Researcher: The target is an ABC transporter from Bacillaceae, with this sequence: MRDELMRIFANWEKELEKNEWYFSDCYEELTMNLAPFEAFSAIPDVISVLLTVKDSFLLNETIDFLDTLYIIADTTEIHPMLQAECENIRLHIQRFGDNHSHVAWKVLKRMLRISEMP

The starting binder is this nanobody: EVQLLESGGGEVQPGGSLRLSCAASGFTLSKYAMSWYRQAPGKQREWVSYIFRNGRTAYAESVKGRFTISRDNAKNTLYLQMSSLRAEDTAVYYCAKARRPSFGFIFYPEFLVWGQGTLVTVKP

Here is the predicted structure of the unmutated complex.
């Protein structure tokens, strides 16, 4: 999953200029045949990418993909890496994110009840 | 120009069935993830079901096994088939479209385009 995302991000501005559906088309292809357990297993790679991305647009696309994987996984189980990196993700969003990033993160935390953690 | 028009609501007895429709205009429905939400009196709007661009579906736990989301691309129309209806299903039902061409916007009410809603009343 990480290599696919890095490939999608490499020339994203040029690709998006040509096709406003660029990310939607790429994400549909990546998720088209994912089983629920495969979506859950991909979460660590997406978190790894999230923590390296500093452009707010790409950060938003990465968080959106993480939320999508959780819907596909059809579970409220908190992945161990998500739990371990929760504070780092919050700090990364605070530093590089925008209103969209905060809304997307809040929705995921509510879905998984992470906000119950002090 | 983008419009979502819900219909098919009404009064129904407990255990009954209804089929909601959402006629879309101003865009090609099959190019977007689509969703149903509902809002009971005095409550916050809550998601009910999603259908992704690729046809994958997801349901809230409270409606799983009783509701079915589907679409007819030729008619540019989204559907919600509801069965085994209960009093707690009484709500205004809204269809919703992502505002921009991104997967994530289907999950965030702040970023959705909404229909006017159709009222479903399940009698006590």

Modeller: All structures and binding effects here are computed, not measured, and may be mistaken.

Researcher: The first round is R53Y, in the binder's CDR2. What happens?

Modeller: It is predicted to weaken binding greatly. R53 lies against the target's W21 and E28 and forms salt bridges with D25 and E28. Tyrosine has no positive charge to offer this acidic stretch of helix, which probably explains the loss, although the variant's placement is too uncertain to describe its contacts. The start remains the running best.

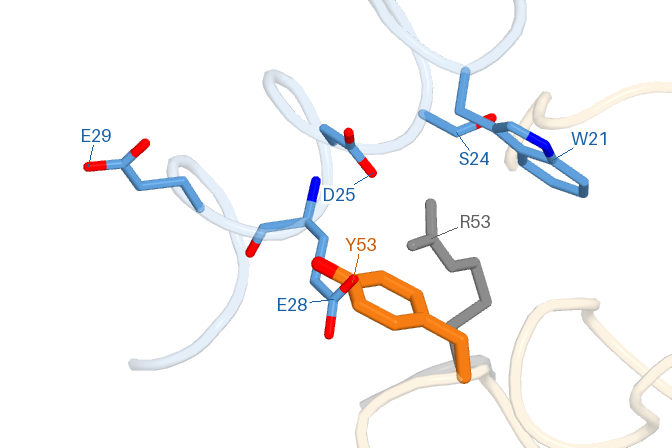
R53Y is overlaid on the earlier pose near target W21, D25 and E28, with the old side chain gray, the new one orange and target residues blue. Only one of the repeated predictions is pictured each time, with dashes for its possible hydrogen bonds; the description keeps to bonds found in a majority of the models.

Researcher: What about Y108W, in CDR3?

Modeller: That is expected to hurt, so tyrosine stays. Y108 hydrogen-bonds to the target's D64 and D67 while resting against H100, V103, A104 and V107. Tryptophan is larger and lacks the hydroxyl, so it may suit this partly polar site less well, but its position cannot be modelled reliably.

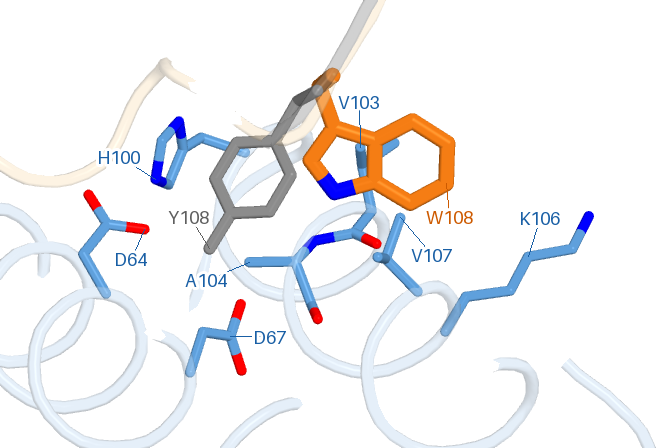
Y108W is shown with target D64, D67, H100 and V103.

Researcher: And R56F, in CDR2?

Modeller: This change is predicted to strengthen binding, and it joins the running best. Arginine hydrogen-bonds to the backbone of target L34 and touches I72. Phenylalanine keeps only the I72 contact, and binder Y32 loses touch with target W21. A hydrophobic ring may be a better neighbour for isoleucine than a charged side chain, though no new contact accounts for the gain.

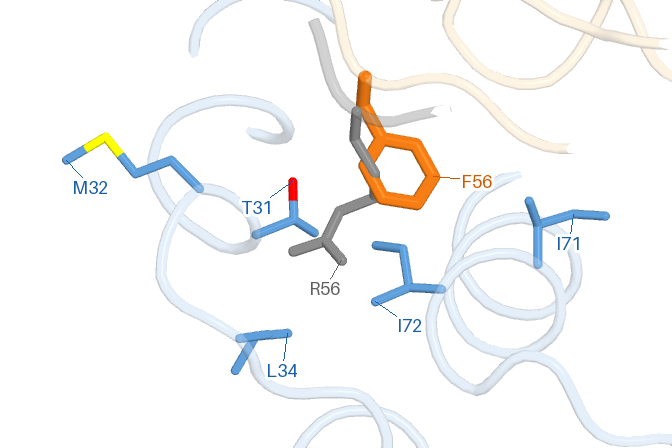
R56F is shown beside target L34, I71 and I72.

Researcher: How does the CDR3 pair I106V/F107H fare on that background?

Modeller: It is predicted to impair binding severely and is not kept. Binder position 106 has no lasting target contact with either side chain. F107 lies across the target's D67, T68 and I71, whereas histidine loses T68. The more polar ring is a plausible cause, but this round cannot separate the changes.

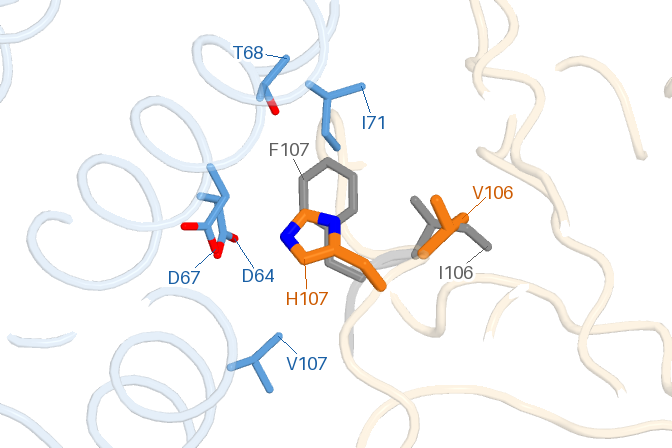
I106V/F107H is shown with target D67, T68 and I71.

Researcher: What does G104L do in the same loop?

Modeller: It is expected to hurt badly, and glycine is retained. G104 only grazes target D64, and the leucine variant has no dependable placement. Perhaps there is no room for a side chain, or the loop needs a backbone shape that glycine adopts more easily.

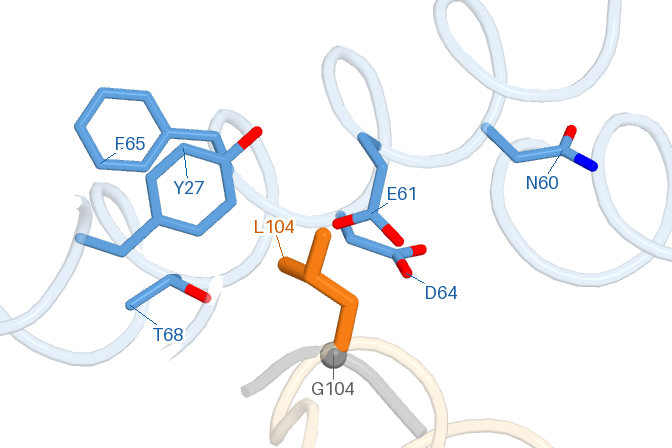
G104L is overlaid on the earlier pose near target Y27, E61, D64 and F65.

Researcher: Next is A98P/F105M, also in CDR3.

Modeller: The pair is predicted to improve binding, making R56F/A98P/F105M the running best. Position 98 makes no steady target contact before or after. F105 rests on target H100, while methionine only brushes H100 and D64. Binder Y32 regains target W21, but binder N54 leaves target E28, and the backbone hydrogen bonds from binder K31 and P101 to target W21 and S24 disappear. These contacts do not explain the gain. Proline might stiffen the loop, but neither change can be credited alone.

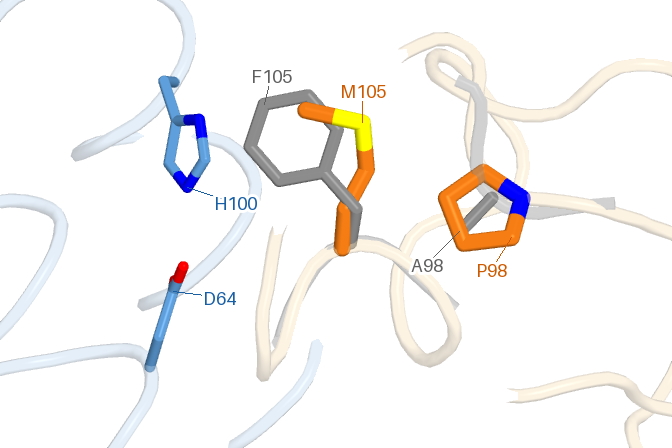
A98P/F105M is shown with target D64 and H100.

Researcher: What about F107H by itself?

Modeller: Alone, it is predicted to weaken binding sharply, so the running best stands. The side chain gives up the target's D67, T68 and I71 and touches target V107 instead. Binder Y108 also loses its hydrogen bond to D67, among other shifts. This suggests that the helix surface around I71 prefers a hydrophobic partner.

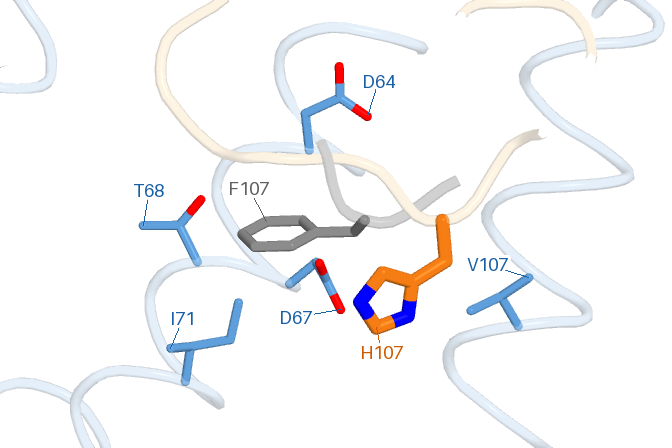
F107H is shown among target D67, T68, I71 and V107.

Researcher: And Y32G/Y108D, spanning CDR1 and CDR3?

Modeller: Together they are expected to hurt greatly, and neither is carried forward. Glycine scarcely reaches target W21, where Y32 rests. Aspartate at 108 hydrogen-bonds to target H100 and still touches V103, but loses D64, D67, A104 and V107. Its negative charge may be unwelcome beside the target's aspartates, though the missing ring at 32 could also matter.

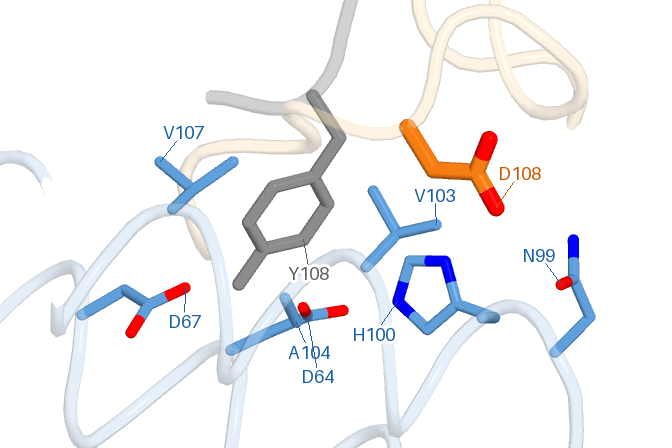
Y108D is shown with target D64, D67, H100 and V103.

Researcher: How about K31R/F107H, again in CDR1 and CDR3?

Modeller: This is predicted to impair binding heavily and is set aside. Lysine and arginine at 31 each touch target W21. Histidine again trades the target's D67, T68 and I71 for V107, and binder Y108 loses its hydrogen bond to D67. Given its effect alone, F107H is probably enough to explain the result.

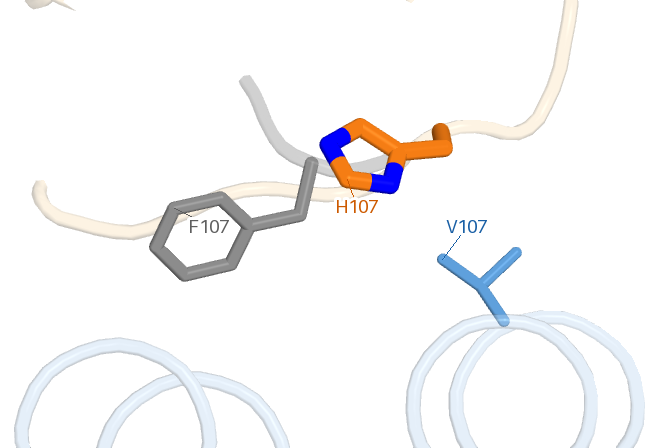
F107H is shown near target V107, with the old binder overlaid on the new pose.

Researcher: Back in CDR2, what does R53K do?

Modeller: It is predicted to weaken binding, so arginine stays. Lysine keeps the salt bridge to target D25 and adds a hydrogen bond to S24, but it loses W21 and touches E28 without a salt bridge. New contacts from binder N54 to E28 apparently do not compensate. Arginine's broad, flat charged group seems better able to span the acidic patch.

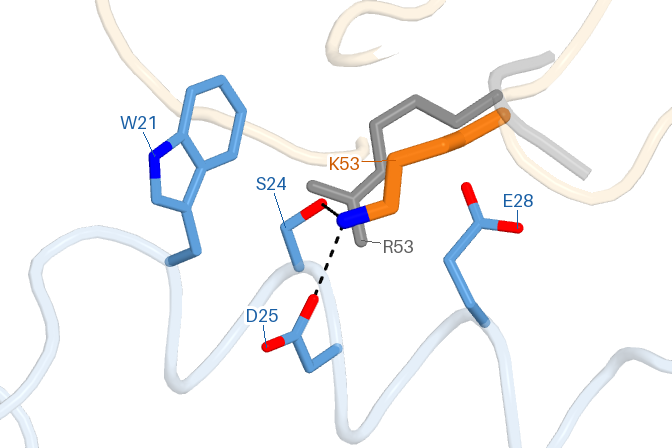
R53K is shown with target W21, S24, D25 and E28.

Researcher: And R53M?

Modeller: Methionine is expected to hurt a great deal and is not kept. It lies against target S24, with none of arginine's contacts to W21, D25 or E28. A long neutral chain fares worse than lysine, which points to charge as an important part of this position's role.

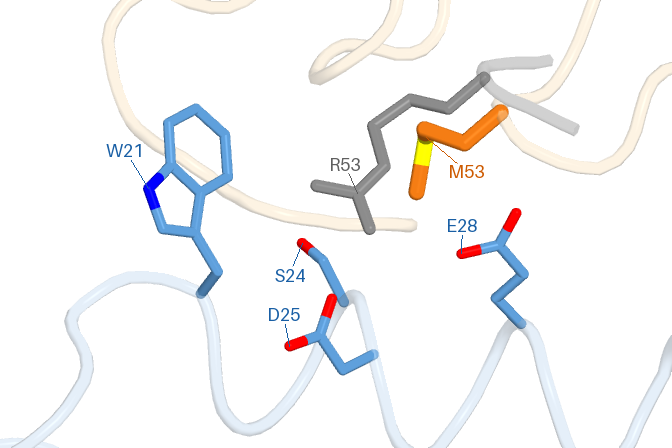
R53M is shown beside target W21, S24, D25 and E28.

Researcher: What comes of F107L, in CDR3?

Modeller: Leucine is predicted to strengthen binding and enters the running best alongside R56F/A98P/F105M. It keeps the target's D67 and I71 while losing T68, and binder S102 gains a backbone hydrogen bond to target S24. Neither an aromatic ring nor the T68 contact therefore appears essential here. Histidine's difficulty is more likely its polarity.

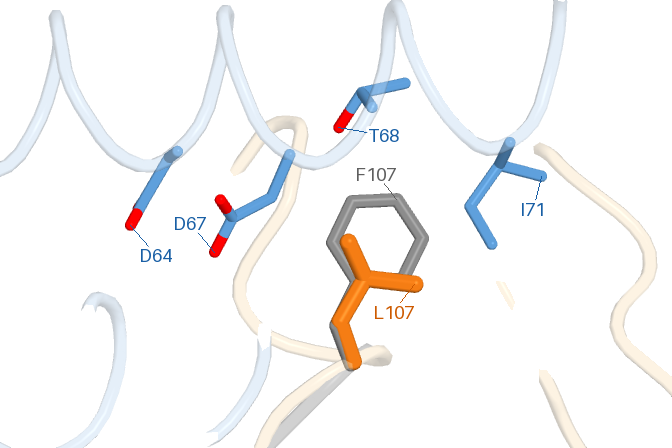
F107L is shown with target D67, T68 and I71.

Researcher: How does R53T fare in that design's CDR2?

Modeller: It is predicted to impair binding greatly, leaving the running best unchanged. Short, neutral threonine only skims target E28 and forms no salt bridges. Binder S102 and F103 also lose their backbone hydrogen bonds to target S24, so the disturbance seems to extend into CDR3.

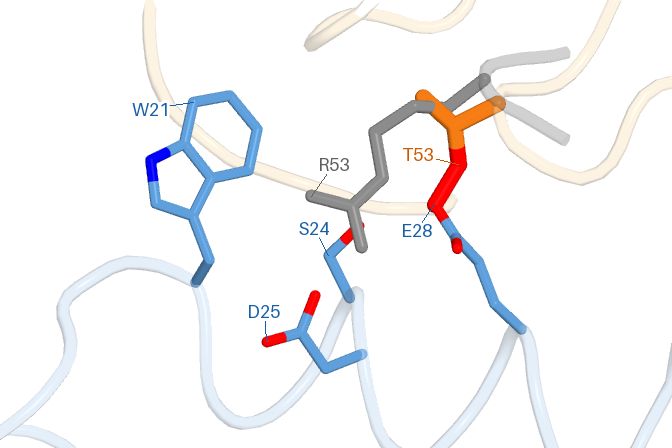
R53T is shown near target W21, S24, D25 and E28.

Researcher: What about A33G/F111D, in CDR1 and CDR3?

Modeller: The pair is expected to hurt severely and is dropped. Position 33 has no persistent target contact either way. Binder F111 covers the target's H100 and V103, whereas aspartate only hydrogen-bonds to H100. Binder Y50 and L107 also leave target I71. Lost hydrophobic contact may be responsible, but glycine could also loosen CDR1.

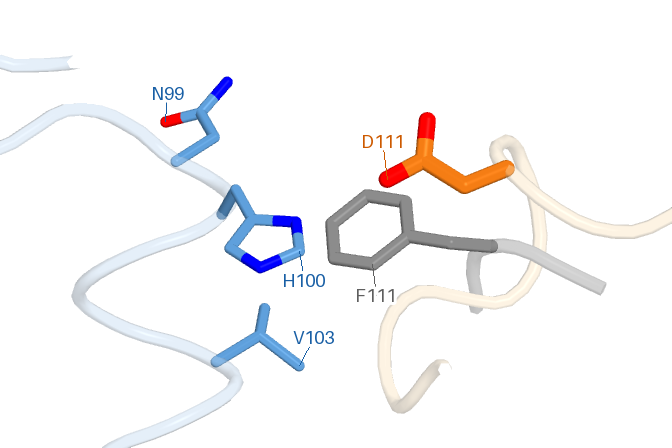
F111D is shown with target N99, H100 and V103.

Researcher: And P101L/F103N, within CDR3?

Modeller: These are predicted to weaken binding by a wide margin, so neither stays. P101 sits against the target's E20 and W21. Binder F103 nestles among target S24, Y27, E28, F65 and T68, with a backbone hydrogen bond to S24. Small, polar asparagine would probably fill that space poorly, but the variant's placement is uncertain and the changes cannot be judged separately.

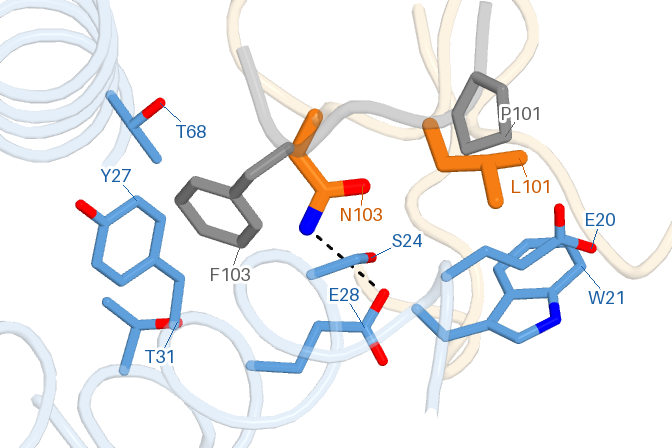
P101L/F103N is shown with target E20, W21, S24, Y27 and T68.

Researcher: What does F103Y/L107H do in that loop?

Modeller: It is predicted to impair binding strongly and is not adopted. Tyrosine keeps most of F103's contacts, losing target F65 and adding a hydrogen bond to T31. Histidine retains target D67 but loses I71. Since histidine at 107 is already costly alone, this says little about tyrosine at 103.

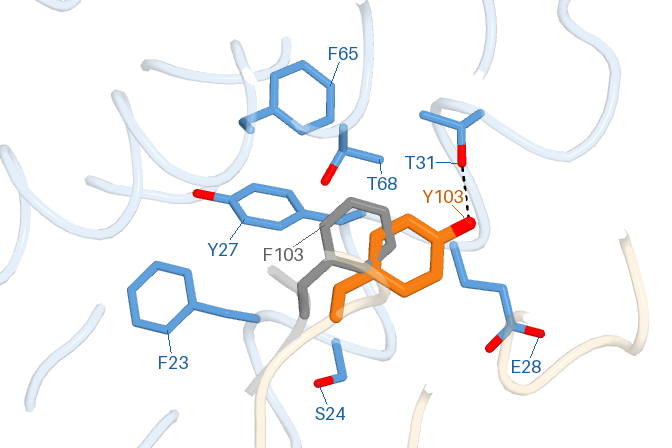
F103Y is shown among target S24, Y27, T31, F65 and T68.

Researcher: How about F56R/L107H, across CDR2 and CDR3?

Modeller: This combination is expected to hurt greatly, and the running best holds. The restored arginine still touches target I72 and hydrogen-bonds to the backbone of T31, M32 and L34. Histidine touches target D67, I71 and M111, while binder Y50 loses I71 and binder Y108 loses its hydrogen bond to D67. Earlier rounds suggest that each change contributes, and that simply reaching I71 is not enough for histidine.

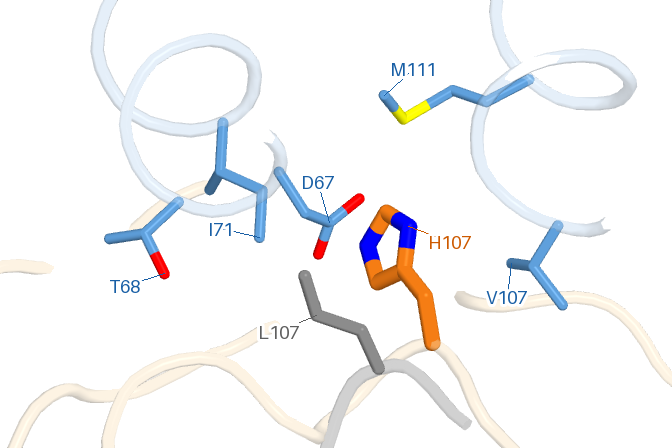
L107H is shown with target D67, I71 and M111.

Researcher: And P101F, in CDR3?

Modeller: It is predicted to weaken binding drastically, so proline stays. P101 fits against the target's loop residues E20 and W21, and the phenylalanine variant cannot be placed with confidence. The larger ring may crowd that spot, or CDR3 may depend on proline's constrained backbone.

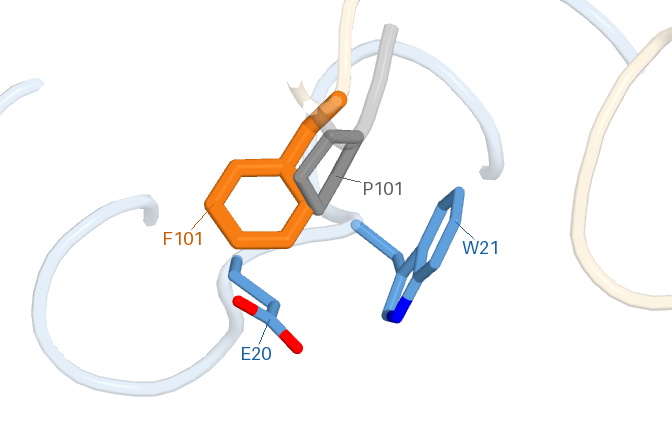
P101F is overlaid on the earlier pose beside target E20 and W21.

Researcher: Which design is best overall?

Modeller: The one carrying R56F/A98P/F105M/F107L, which is predicted to bind far better than the start and has a confidently modelled interface. Its sequence is: EVQLLESGGGEVQPGGSLRLSCAASGFTLSKYAMSWYRQAPGKQREWVSYIFRNGFTAYAESVKGRFTISRDNAKNTLYLQMSSLRAEDTAVYYCAKPRRPSFGMILYPEFLVWGQGTLVTVKP

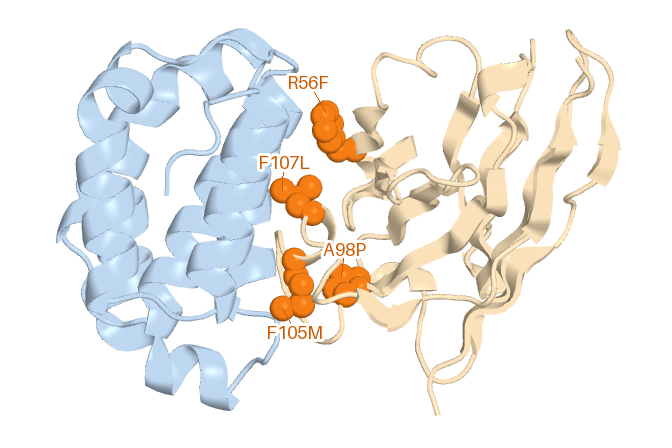
The whole final complex is shown with the target pale blue, the binder pale orange and the side chains that differ from the start as orange spheres.

Researcher: What does this target want from a binder?

Modeller: The predictions favor arginine at binder position 53, facing the target's D25 and E28. Lysine is a poorer substitute, and the neutral residues tried are far poorer. Along the target's neighbouring helix they favor hydrophobic partners: phenylalanine at 56 against I72, and leucine ahead of phenylalanine at 107 against D67 and I71. At 108 they favor tyrosine, which combines hydrogen bonds to target D64 and D67 with broad contact around H100 and V103.

They also favor keeping binder P101 and G104, perhaps for loop shape or lack of room. Binder F103 and F111 supply aromatic contacts that look worth preserving, though they are changed only in pairs, and P98 and M105 are likewise supported only together. The predictions argue against removing the charge at 53, placing histidine at 107, adding bulk at 101 or 104, and using tryptophan at 108. With less certainty, they also discourage aspartate in place of the rings at 108 and 111.